An exposed tryptophan on a strand of the transport protein SEC13, from leotiomyceta, is the landmark of this binding site. A 63-residue helical minibinder gathers side chains around its ring and hydrogen-bonds to its backbone.

SEC13 target sequence: MVSWAPHEIGCLLACASSDGHVSVLEFRDNSWTHQIFHAHGMGVNSVSWAPAAAPGSIISATANTGQIRRFVTGGSDNMVKIWDYNPETKAYVTSNVLEGHTDWVRDVSWSPSILSKSYIASASQDKTVRIWTSDPSNPNEWASHQLHFDAVVWRVSWSLSGNILAISGGDNKVSLWKENLKGEWEKVKDIEE

Starting binder sequence: SSPPFRLAVELLRELGEEGPLPGFTREHVEFFARRMGGMSDEALEQLIEILRSIRERVRRAAN

None of these binders has been made or assayed; all structures and binding effects are predictions.

At the start, binder Met39, Gln46, Leu47 and Ile50 surround that tryptophan, target Trp32. The binder's second helix covers target Trp4, and its third runs toward target Asp19.

## Design 1: Gly16 to Trp

Mutating binder Gly16 to Trp is predicted to diminish binding. This first-helix glycine only grazes target Met1 and Val2, and with tryptophan the binder has no reliable placement. The large ring may not fit there, so the starting design stays.

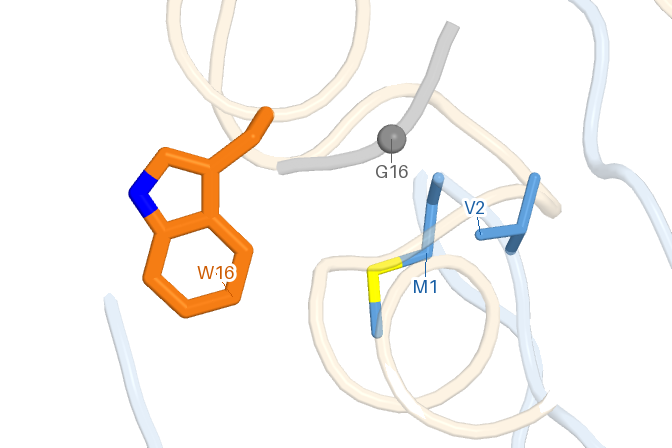
Gly16 to Trp, with the old residue gray, the new one orange, and target Met1 and Val2 blue. Here and below, any dashes link polar atoms that lie close in one sampled model; only those that persist from model to model count as bonds in the text.

## Design 2: Pro20 to Val

Changing binder Pro20 to Val gives a far better predicted binder. The loop proline has no lasting target contact, whereas valine forms a backbone-to-backbone hydrogen bond with target Ser18. The binder shifts, and its neighbors join in: Gly19 bonds to target Ser18, Leu21 rests on target Ser17, and Pro22 bonds to the backbone of target Met1. Some third-helix contacts are lost.

Proline restricts the backbone and lacks an amide hydrogen, so replacing it plausibly frees the loop to pair with the target. This becomes the best design so far.

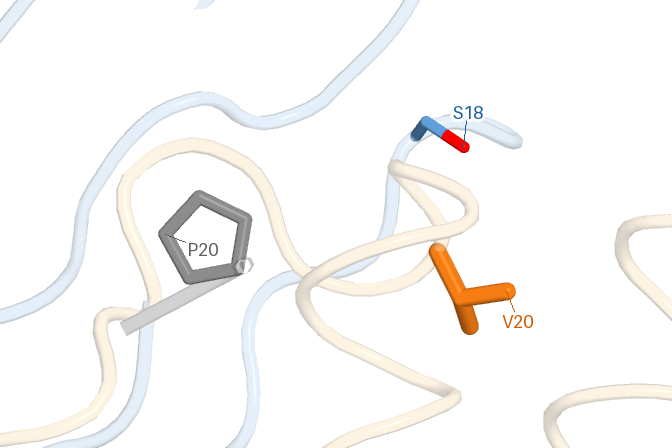
Pro20 to Val beside target Ser18.

## Design 3: Ala43 to Trp and Ile50 to Ser

With Ala43 to Trp and Ile50 to Ser, the binder is much less likely to bind, by the model. In its third helix, Ala43 normally meets target Phe27 and Asn30, while Ile50 covers target Leu25 and His34. The variant cannot be placed with confidence. Crowding at 43 or lost nonpolar surface at 50 could be responsible, and neither mutation is kept.

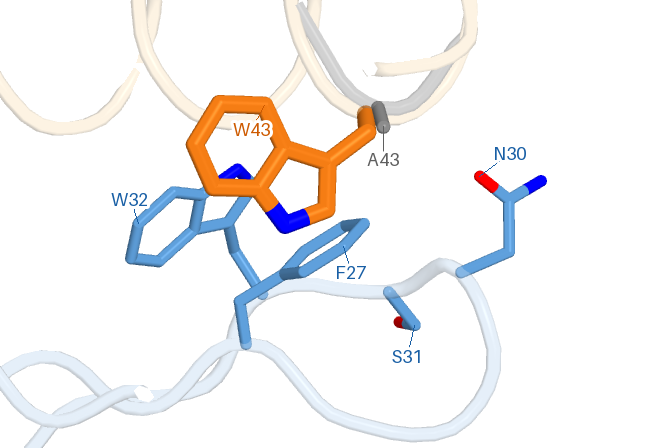
Ala43 to Trp near target Phe27, Asn30 and Trp32.

## Design 4: Gly23 to Val and Val58 to Tyr

Together, binder Gly23 to Val and Val58 to Tyr are expected to hurt badly. The loop glycine brushes target Met1, and the third-helix valine lies against target Asp19. No dependable complex emerges after the change, perhaps because the loop needs glycine's flexibility or tyrosine is too large. Both are dropped.

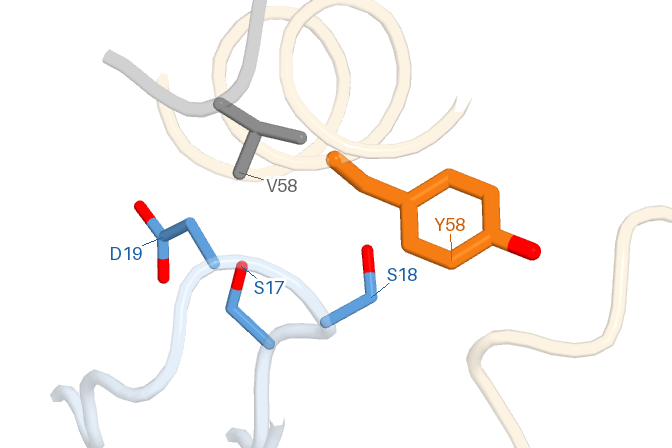
Val58 to Tyr beside target Ser17, Ser18 and Asp19.

## Design 5: Leu21 to Glu and Ala61 to Val

Pairing binder Leu21 to Glu with Ala61 to Val is predicted to diminish binding sharply. Leu21 sits on target Ser17, while Ala61 hardly reaches target Asp19. A charge in the closely paired loop is a plausible cause, but the new placement is uncertain and the effects cannot be separated. Design 2 stands.

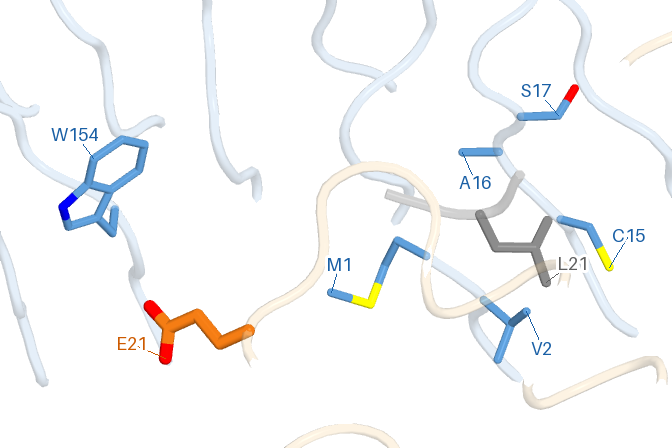
Leu21 to Glu near target Met1, Val2 and Ser17.

## Design 6: Phe24 to Val and Phe31 to Glu

Binder Phe24 to Val and Phe31 to Glu are jointly predicted to boost binding. Loop position 24 moves its contact from target Val2 to Met1, and binder His28 now lies against Val2. In the second helix, Glu31 largely gives up the phenylalanine's contact with target Trp4. Binder Pro22 also leaves target Asn45.

Removing bulky rings may let the region settle more comfortably, though neither mutation can be credited alone. Both join Val20 in the best design so far.

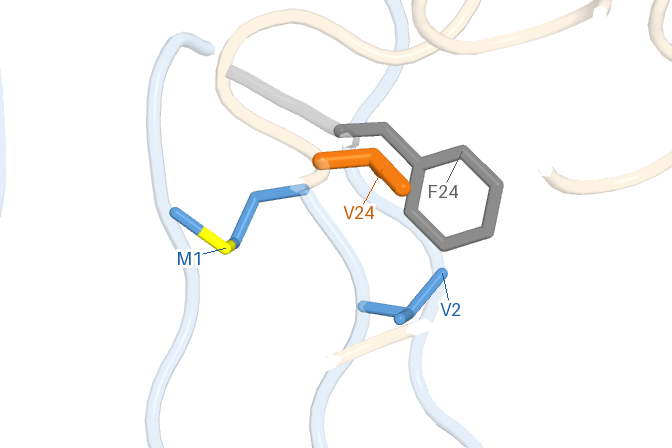
Phe24 to Val beside target Met1 and Val2.

## Design 7: Leu47 to Lys and Leu51 to Tyr

A much poorer predicted binder results from Leu47 to Lys with Leu51 to Tyr. In the binder's third helix, Leu47 presses on target Trp32 and Leu51 skims target Leu25. The variant finds no convincing placement, possibly because lysine brings charge into a nonpolar cluster. Both leucines stay.

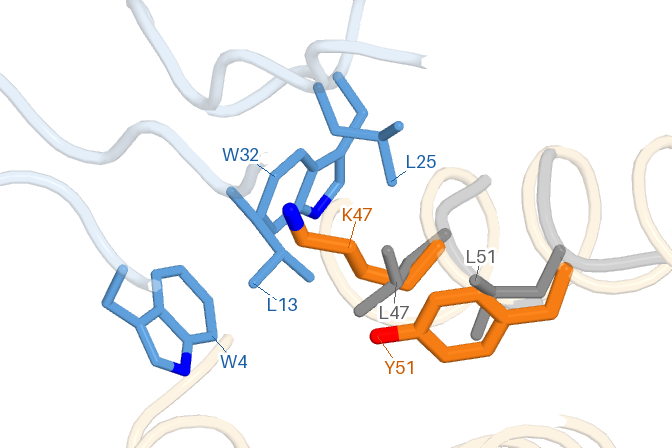
Leu47 to Lys and Leu51 to Tyr near target Trp4, Leu13, Leu25 and Trp32.

## Design 8: Leu47 to Arg and Val58 to Ala

Binder Leu47 to Arg plus Val58 to Ala is expected to hurt greatly. The original side chains touch target Trp32 and Asp19, respectively, and the new contacts cannot be reliably assigned. Both designs with a positive charge at 47 fare badly, suggesting a need for nonpolar contact, although each carries another mutation. Design 6 stands.

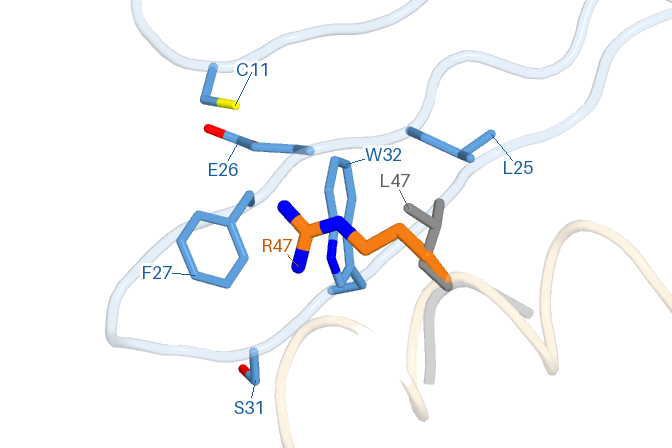
Leu47 to Arg near target Leu25, Phe27 and Trp32.

## Design 9: Ile50 to Ser

On its own, binder Ile50 to Ser leaves predicted binding about the same. Serine still touches target Leu25 but loses Trp32 and His34, while binder Ile54 picks up target Cys15. This tolerance points toward Trp43 as the trouble in Design 3, though the background differs. The mutation is not adopted.

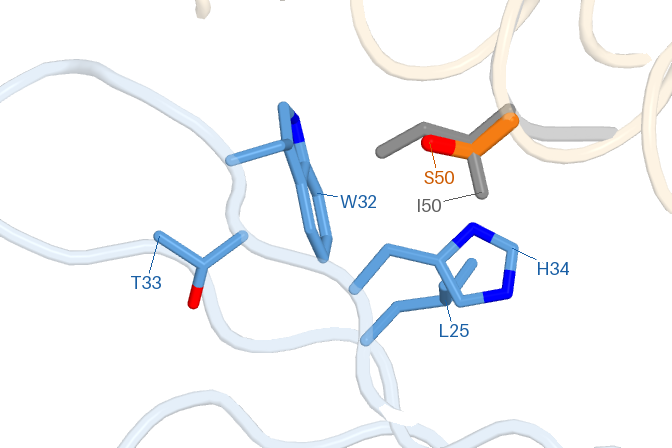
Ile50 to Ser beside target Leu25, Trp32 and His34.

## Design 10: Arg35 to Glu and Ala43 to Gly

The model finds a binder with Arg35 to Glu and Ala43 to Gly about as likely to bind as Design 6, which is retained. Binder Glu35 stays on target Trp4 and hydrogen-bonds to target His7, where arginine simply rested. Gly43 trades contact with target Phe27 for a backbone bond to target Trp32. Binder Glu31 settles on Trp4, but binder Ser40 loses its bond to target Asn30, so gains and losses may cancel.

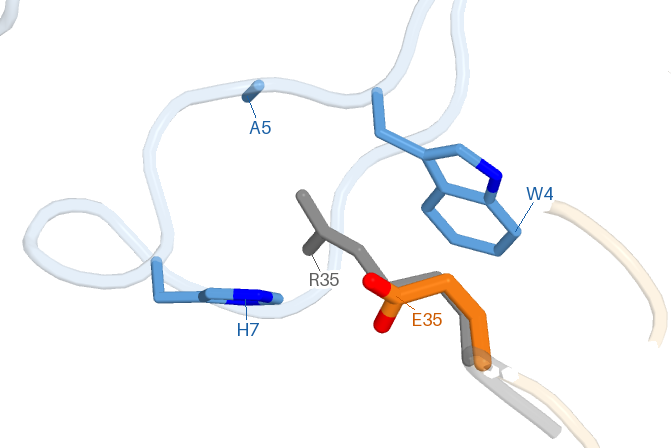
Arg35 to Glu beside target Trp4, Ala5 and His7.

## Design 11: Leu51 to Gly

Predicted binding hardly moves with binder Leu51 to Gly. The faint contact with target Leu25 disappears, and binder Ile50 and Ile54 draw away from target Trp32 and Ser23, respectively. Position 51 appears peripheral, and the leucine stays.

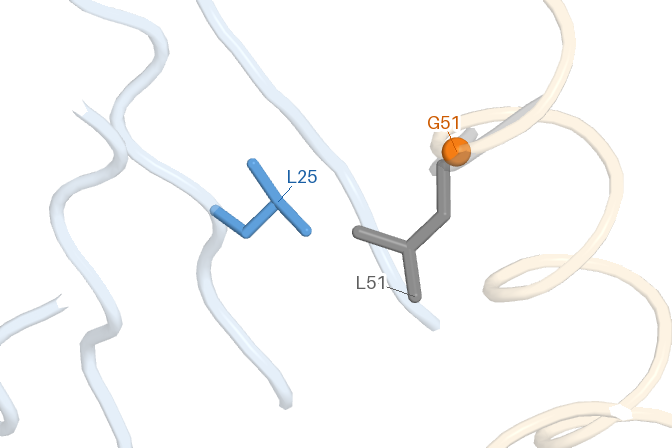
Leu51 to Gly near target Leu25.

## Design 12: Ser53 to Gln

Binder Ser53 to Gln is expected neither to help nor to hurt. From the third helix, either side chain only grazes target His34, so the extra length finds no new partner. Serine is retained.

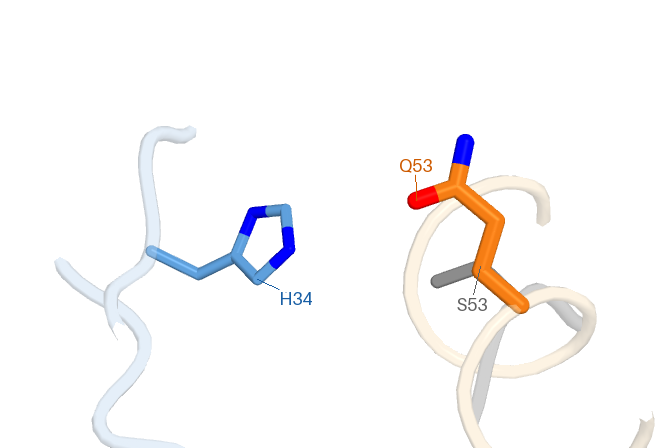
Ser53 to Gln near target His34.

## Design 13: Phe32 to Lys

Mutating binder Phe32 to Lys makes a poorer predicted binder. The second-helix ring lies against target Trp4 and Leu13. Lysine instead touches target Val2 and bonds through its backbone to Trp4, while binder Arg35 gains a bond to the backbone of target Ala5. These hydrogen bonds apparently cannot replace the ring's nonpolar cover, so Phe32 stays.

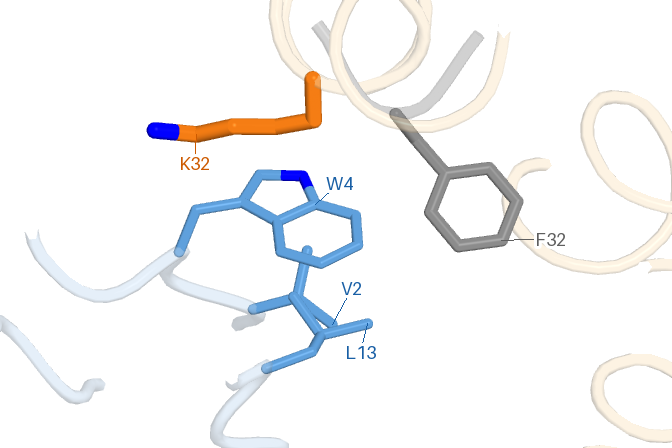
Phe32 to Lys beside target Val2, Trp4 and Leu13.

## Design 14: Val20 to Trp and Ile50 to Tyr

Combining Val20 to Trp with Ile50 to Tyr leaves the binder far less likely to bind, by the model. Yet its Trp20 keeps backbone bonding to target Ser18, and Tyr50 keeps isoleucine's partners while adding a bond to the backbone of target Trp32. Binder Ile54 and Arg57 do lose contact with target Ser23 and Ser17, respectively. Extra bulk may strain the fit, but the contacts do not explain so large a drop. Neither mutation is kept.

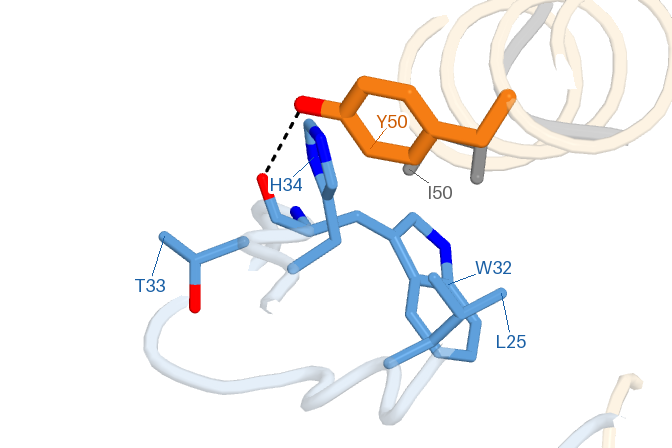
Ile50 to Tyr beside target Leu25, Trp32 and His34.

## Design 15: Arg35 to Ala

Trimming binder Arg35 to Ala yields a comparable predicted binder. Alanine keeps target Trp4 but loses His7, and binder Glu31 moves against Trp4. The positive charge seems dispensable, though Design 6 remains in place.

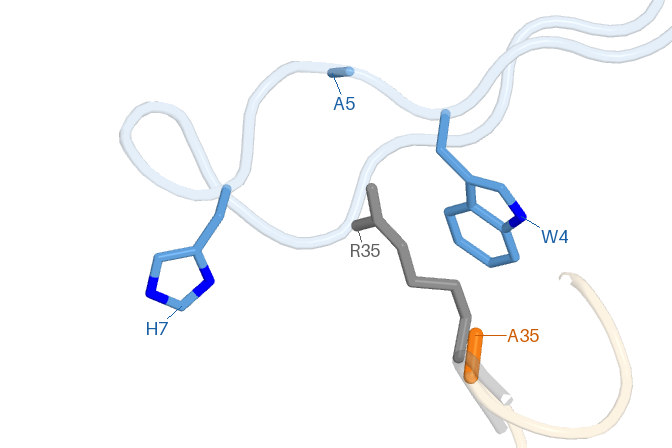
Arg35 to Ala near target Trp4, Ala5 and His7.

## Design 16: Leu12 to Phe

Little change in binding is predicted for binder Leu12 to Phe. The first-helix ring firms up a marginal contact with target Val2, but binder Val24, Phe32 and Gln46 lose their packing against target Met1, Trp4 and Trp32, respectively. The exchange appears even and is not carried forward.

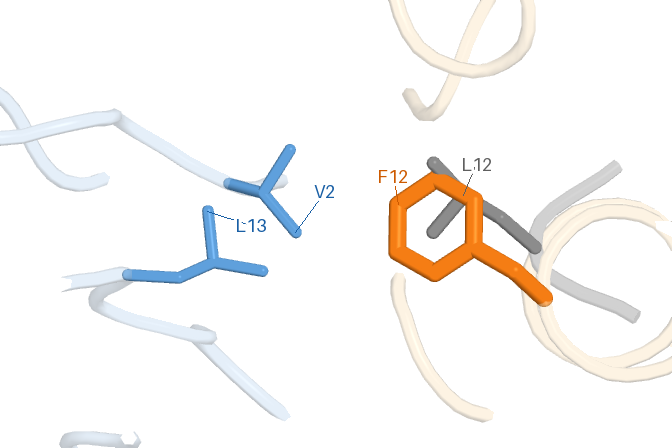
Leu12 to Phe near target Val2 and Leu13.

## What this target wants

The best design overall is Design 6, a far better predicted binder than the start. It carries Pro20 to Val, Phe24 to Val and Phe31 to Glu.

Final binder sequence: SSPPFRLAVELLRELGEEGVLPGVTREHVEEFARRMGGMSDEALEQLIEILRSIRERVRRAAN

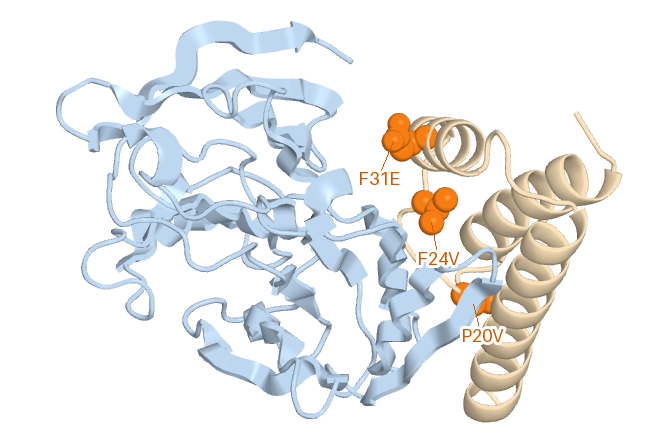
The final complex, with the target pale blue, the binder pale orange and the mutated side chains as orange spheres.

The predictions favor a binder loop at positions 19 to 22 whose backbone can hydrogen-bond to target Ser18 and Met1, with valine rather than proline at 20. They also favor binder Val24 and Glu31 as a pair, and phenylalanine rather than lysine at 32, over target Trp4 and Leu13. Around target Trp32, the preferred design keeps nonpolar Met39 and Leu47, a hydrogen-bonding Gln46 and a small residue at 43. Farther along, binder Arg57 forms a salt bridge with target Asp19, though no mutation tests its importance.

Binder positions 35, 50 and 51 tolerate smaller side chains, and the larger ones tried at 12 and 53 bring no predicted gain. The model argues against tryptophan at binder position 16. Less certainly, because those mutations come in pairs, it also disfavors charge at 21 or 47 and added bulk at 43, at 23 and 58 together, or at 20 and 50 together.